User: The target is the flagellar biosynthesis regulatory protein FlaF from Hyphomicrobiales.

Target sequence: MRSAAQAYKNVSRQTSSPRELEASLLLQAAARLQAVQENWDSDNGARAKLDDALLYNRKLWSVFVGDMADASHPMPRELRQNFLNIGLFVMNHTVTVMSNPQPERLGSLININREIAAGLLGRA

Starting minibinder: EVDLSKFPGYDELRRLSSDPAVAQSPDGVVRIARALADDLSGSDPSYTDDRRSRSSEEFDELFRQ

Computed backbone of the complex, before any changes:
């Protein structure tokens, strides 16, 4: 069931600034990956859920990469470079996990999303 | 080395990631993400908001596939 993801999506649509919207999407992607990680051995549908969670996260990062690649984007070049470096890892790591699934391989993706979301929301 | 005037595909992203040890290491990428998060938390909101018009509807369209 995907009702938690839908609830986050609906709230983001109705009340969020662009920073809050982007942070909520990152946290949704992290939550989907974490749920797969936590239920790895106990969920007979875990592989399909893994693939869905990985592809959702990859789609999100492809949007961010596209935005950051635009030289007219107002973010300073050093920050754009960091986004691009993270995006490259996400693309490559997604392929790696889909080819050789192991639950510990999800940790970096989850942590990346949580760190960026916290920064967007202004946490120190 | 970093001219971002064009929209890059995957190949362009690979070129812009000039430190392969960091870009290929999960721990290294998490360090980059933490540094970026620190910069974002202190940055002017206009860096991430006012120049882009992407809405929740546009994100919905991207994720419908």
């Amino acid at each position: 069931m995907r009702s938690a993801a839908q609830a986050y999506k609906n709230v983001s649509r109705q009340t969020s600034s662009p920073r809050e919207l982007e942070a909520s999407l990152l946290l949704q992607a992290a939550a989907r990956l974490q749920a797969v990680q936590e239920n790895w051995d106990s969920d007979n549908g875990a592989r399909a859920k893994l693939d869905d969670a990985l592809l959702y996260n990859r789609k999100l990062w492809s949007v961010f990469v596209g935005d950051m690649a635009d030289a007219s984007h107002p973010m300073p070049r050093e920050l754009r470079q960091n986004f691009l470096n993270i995006g490259l890892f996400v693309m490559n790591h997604t392929v790696t996990v889909m080819s050789n699934p192991q639950p510990e391989r999800l940790g970096s993706l989850i942590n990346i999303n949580r760190e960026i979301a916290a920064g967007l929301l202004g946490r120190a | 080395e970093v001219d971002l005037s064009k929209f890059p595909g995957y190949d362009e992203l690979r070129r812009l990631s000039s430190d392969p040890a960091v870009a290929q290491s999960p721990d290294g990428v998490v360090r980059i993400a933490r540094a970026l998060a620190d910069d974002l938390s202190g940055s002017d909101p206009s860096y991430t908001d006012d120049r882009r018009s992407r809405s929740s509807e546009e994100f919905d369209e991207l994720f419908r596939q």

Every structure and effect on binding here comes from computation, not experiment.

I'm thinking about A33R, L36Q and F63M for the binder. Worth it?

Advisor: Probably not; binding is predicted to fall sharply. Originally, binder A33 and L36 lie against a largely nonpolar target patch including F83, I112 and I116, while binder F63 meets target Y56, K59 and L60. The mutant cannot be placed reliably. Polar groups may suit that patch poorly, but no substitution is isolated.

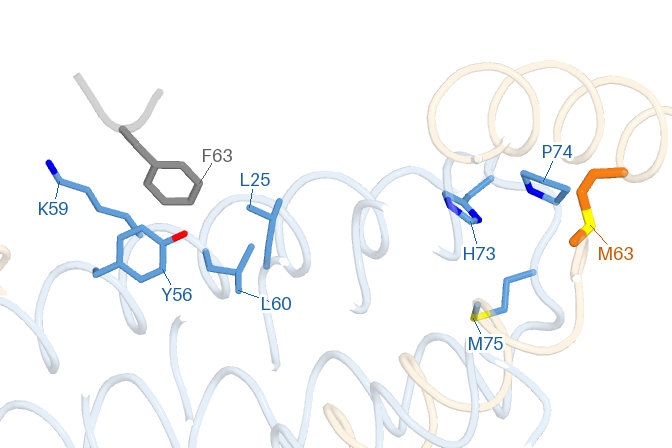
F63M overlaid on the earlier pose near target Y56, K59 and L60, with the old side chain gray, the new orange and target residues blue. Throughout, dashed lines are the polar contacts of just the one model drawn; the text goes by what most predictions agree on, which may be fewer bonds.

User: True or false: with V2I, the binder no longer binds as well as the parent sequence, the best so far.

Advisor: False; predicted binding is about the same. The loop valine has no steady partner, whereas the larger isoleucine reaches target L55 and M98 without evident benefit. V2 stays.

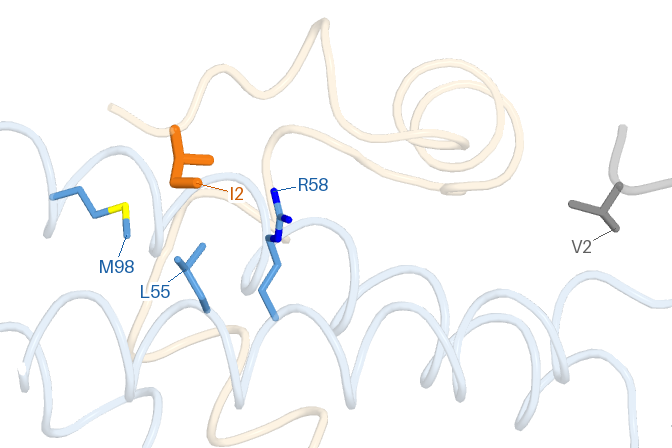
V2I near target L55, R58 and M98, with the old binder overlaid on the new pose.

User: Might the L36A, S43L, D60Q mutant bind more poorly?

Advisor: No; it is predicted to bind better and becomes the parent sequence. Loop residue 43, which only grazed target R19, now rests on target P76. Residue 60 trades a salt bridge with target R13 for contact with target L21, and alanine at 36 gives up most of leucine's packing. The new nonpolar contacts may outweigh the losses.

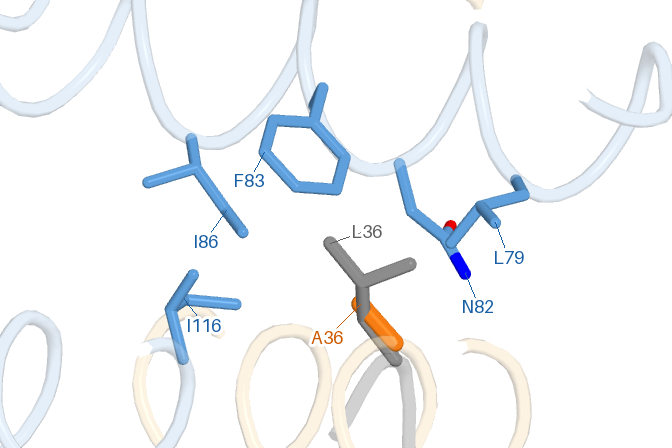
L36A beside target L79, N82, F83 and I116.

User: How would A23L, P26E and R52P change engagement with the target?

Advisor: They leave predicted engagement about unchanged and are not kept. Binder L23 adds contact with target N85, and binder E26 gains a salt bridge to target R105. Proline at 52 removes one to target E22, so the effects may cancel.

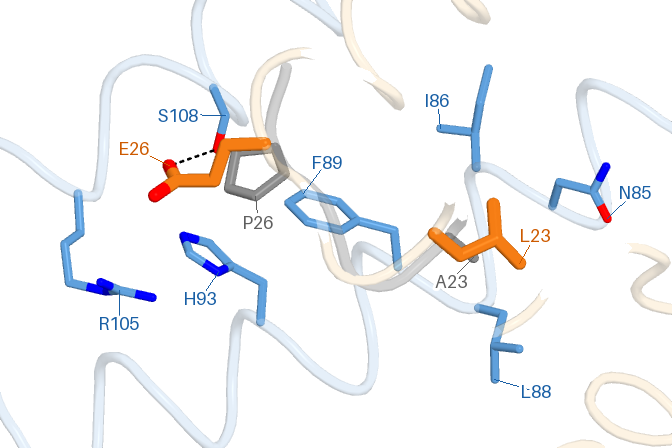
P26E and A23L near target N85, L88, F89 and R105.

User: Compare the A36L, D38Q mutant with the parent sequence: which binds more tightly?

Advisor: The mutant, by prediction, so both substitutions carry forward. The restored leucine fits against target L79, F83, I86 and I116, while residue 38 goes from no steady contact to brushing target A124. Refilling the hydrophobic patch is a plausible cause, though neither change is tested alone.

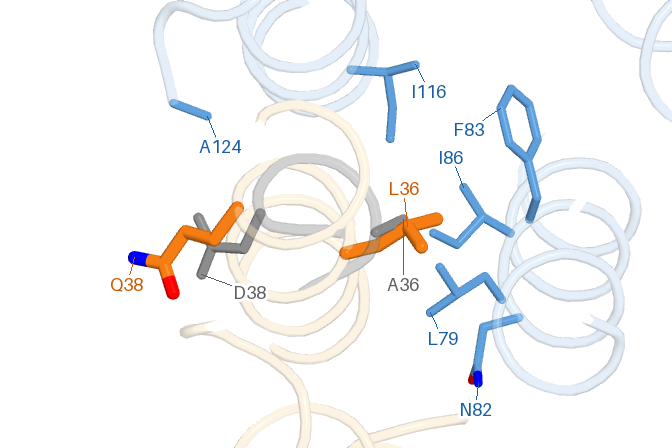
A36L and D38Q with target L79, F83, I116 and A124.

User: Are A33W and S41F worth making?

Advisor: Probably not; a large loss of binding is predicted, with no dependable pose. In the parent sequence, A33 sits against target I112 and I116, and S41 hydrogen-bonds to the target backbone at G119 and G122. Either close approach may lack room for a ring.

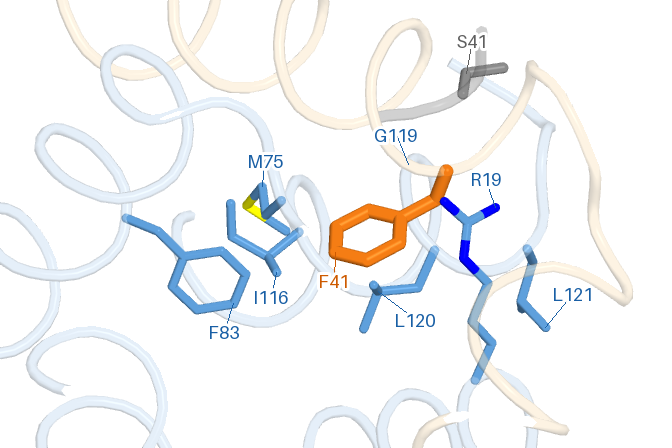
S41F overlaid on the earlier pose near target R19, G119 and L120.

User: True or false: F63A binds less well than the parent sequence.

Advisor: False; it is predicted to bind better and is kept. Alanine loses most of the ring's contact with target L25, Y56, K59 and L60, but binder L62 now reaches target L25 and binder E58 meets target V63. Removing the ring may let this helix settle better.

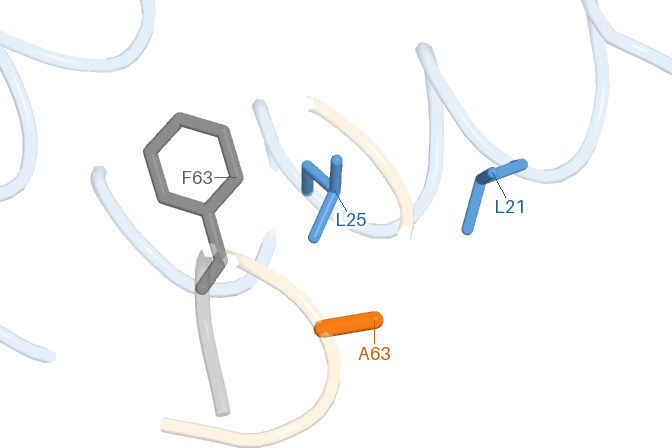
F63A near target L21 and L25, with the old binder overlaid on the new pose.

User: Might D39V be expected to bind more poorly?

Advisor: No; better binding is expected, and V39 joins the parent sequence. Both side chains touch target L79, and a nonpolar valine probably suits that leucine better than a carboxylate, which is costly to shield from water.

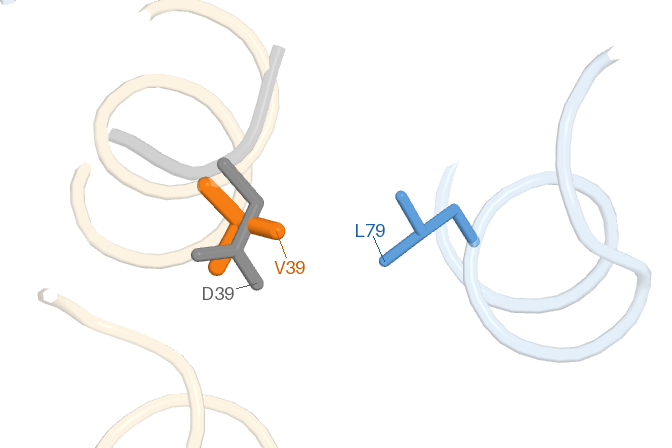
D39V beside target L79.

User: How would D49F, L62D and Q65D change engagement?

Advisor: Predicted engagement is similar, so none is kept. The pose shifts, with residue 49 leaving target P18 and R19 for a hydrophobic cluster including target W61, F64 and M68. Meanwhile, residue 62 loses its packing around target Y56, and residue 65 its hydrogen bond to target R32. One anchor may replace another.

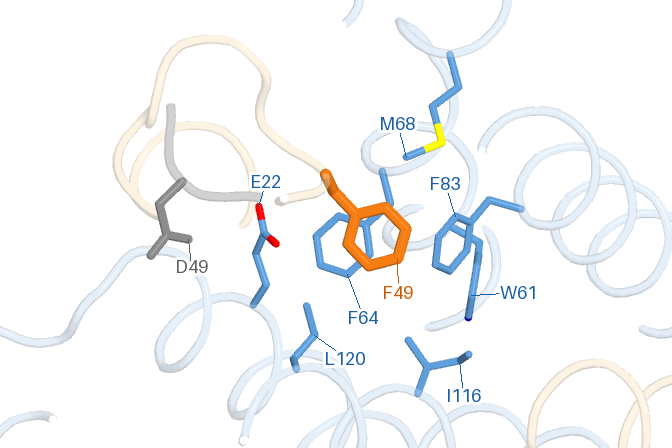
D49F among target W61, F64, M68 and F83, with the old binder overlaid on the new pose.

User: Which binds more tightly, S55A or the parent sequence?

Advisor: Neither; they look equivalent in the predictions, and S55 stays. A hydrogen bond to target D67 becomes simple packing, suggesting the hydroxyl is dispensable.

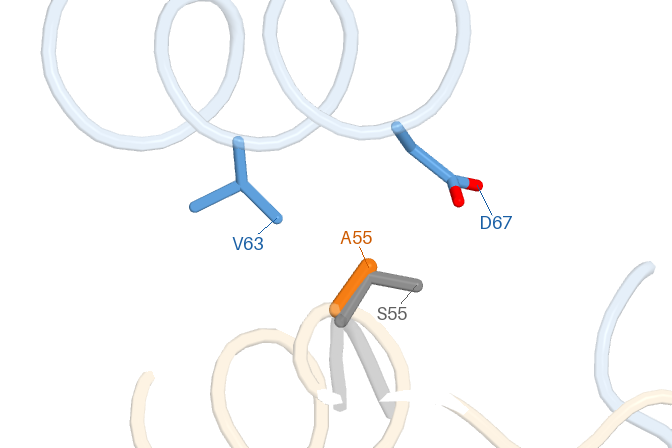
S55A near target V63 and D67.

User: I'm considering A33N with P45W. Worth it?

Advisor: Probably not; binding is predicted to fall. Asparagine adds a hydrogen bond to the backbone of target I112, and tryptophan extends beyond target R19 to M75 and L120. However, binder V29 loses target I86 and I112. Crowding at 33 would fit all three larger residues tried there, though each came with other substitutions.

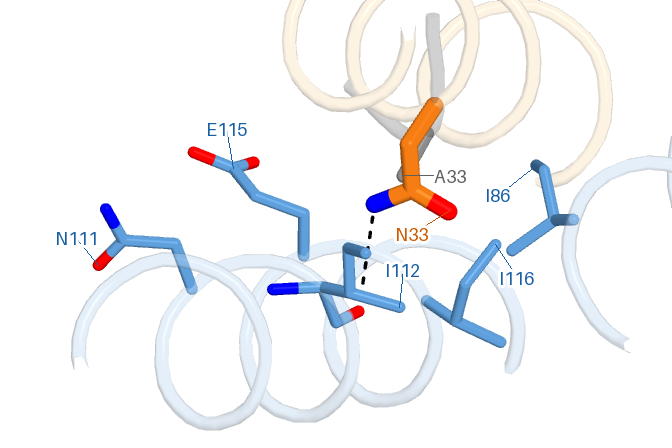
A33N among target I86, I112 and I116.

User: True or false: L62Q no longer binds as well as the parent sequence.

Advisor: True; it is predicted to bind less well. Leucine nestles among target L25, Y56, K59 and L60. Glutamine adds hydrogen bonds to the target backbone but loses L25, suggesting that polar bonds do not repay leucine's hydrophobic fit in this pose.

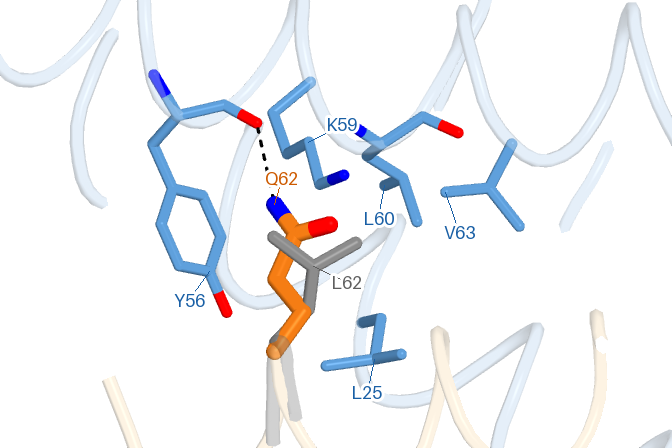
L62Q among target L25, Y56, K59 and L60.

User: Might L62Y bind more poorly?

Advisor: Yes, poorer binding is expected, so L62 stays. Tyrosine touches the same four target residues, so those contacts alone don't explain it. Its bulk may disturb its surroundings, as binder Q65 loses its backbone hydrogen bond to target R32.

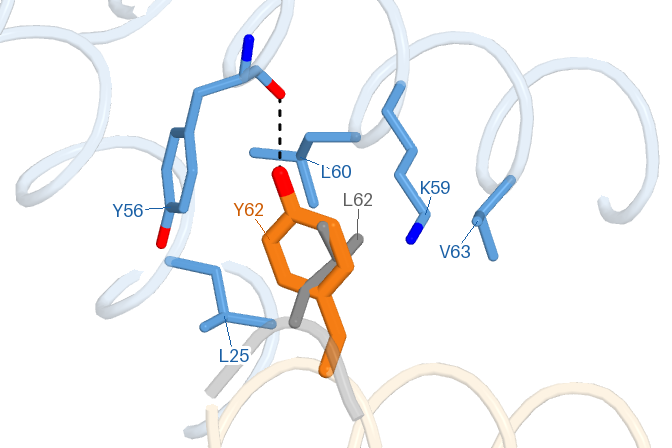
L62Y among target L25, Y56, K59 and L60.

User: How would V30T change engagement?

Advisor: It leaves modelled engagement much the same and is not kept. Valine lies against target S108, N111 and I112, which the similarly shaped but polar threonine only skims. That packing seems to contribute little.

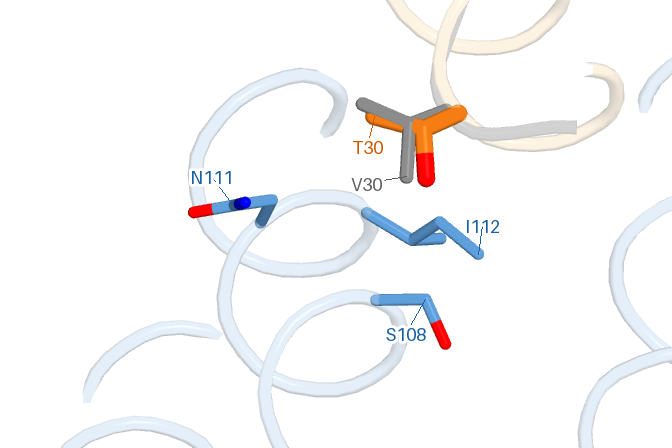
V30T near target S108, N111 and I112.

User: Compare Y47F with the parent sequence: which binds more tightly?

Advisor: Neither, by prediction, so Y47 remains. Both rings rest on target M75 and P76. The hydroxyl and a backbone hydrogen bond to that methionine go without apparent cost.

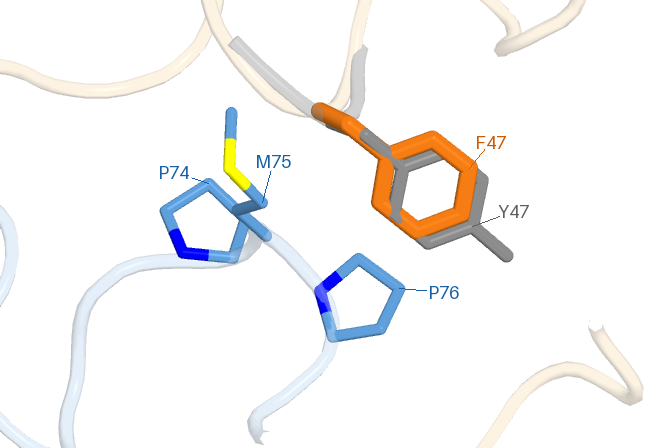
Y47F beside target P74, M75 and P76.

User: What about P26E, T48Y and Q65E? Worth it?

Advisor: Not for binding; no change is expected. Residue 26 gains hydrogen bonds to target H93 and S108. Tyrosine at 48 meets target E22, M68 and L120 where threonine made only glancing contacts, and residue 65 swaps its bond to target R32 for a salt bridge with target K59. Losses elsewhere, including binder F59 against target L21, may offset these gains.

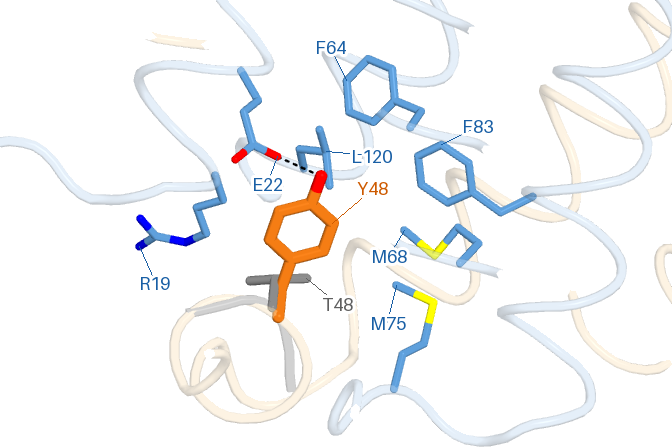
T48Y among target R19, E22, M68, M75 and L120.

User: Which design is best overall?

Advisor: The one carrying D38Q, D39V, S43L, D60Q and F63A, which is predicted to bind far better than the start.

Final sequence: EVDLSKFPGYDELRRLSSDPAVAQSPDGVVRIARALAQVLSGLDPSYTDDRRSRSSEEFQELARQ

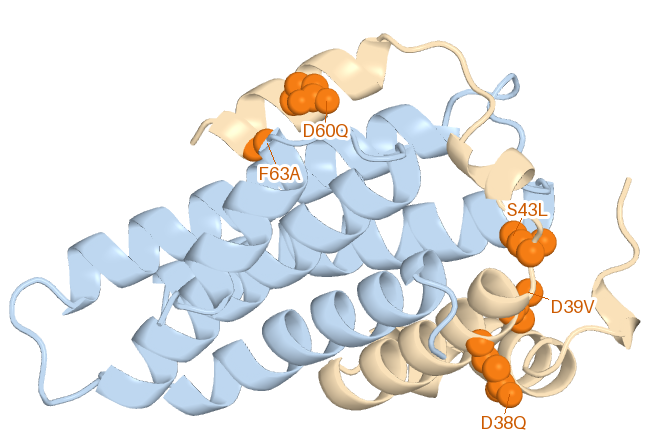
The final complex, with the target pale blue, the binder pale orange and side chains that differ from the start as orange spheres.

User: What does this target want from a binder?

Advisor: The predictions favor a nonpolar helix face, with binder V29, A33, L36, V39 and L40 covering target L79, F83, I86, I112 and I116. Valine beats aspartate at 39 on its own, while support for A33, L36, L43 and a small, hydrogen-bonding S41 comes only from combined substitutions.

On the last helix, binder F59 and L62 cover the patch around target L25 and L60. F59 is never varied, but leucine is favored over glutamine or tyrosine at 62, and alanine over phenylalanine at 63. Binder positions 30, 47 and 55 tolerate conservative changes.

The predictions argue against larger residues at binder position 33 and possibly 41, and against assuming that extra contacts or salt bridges bring tighter binding.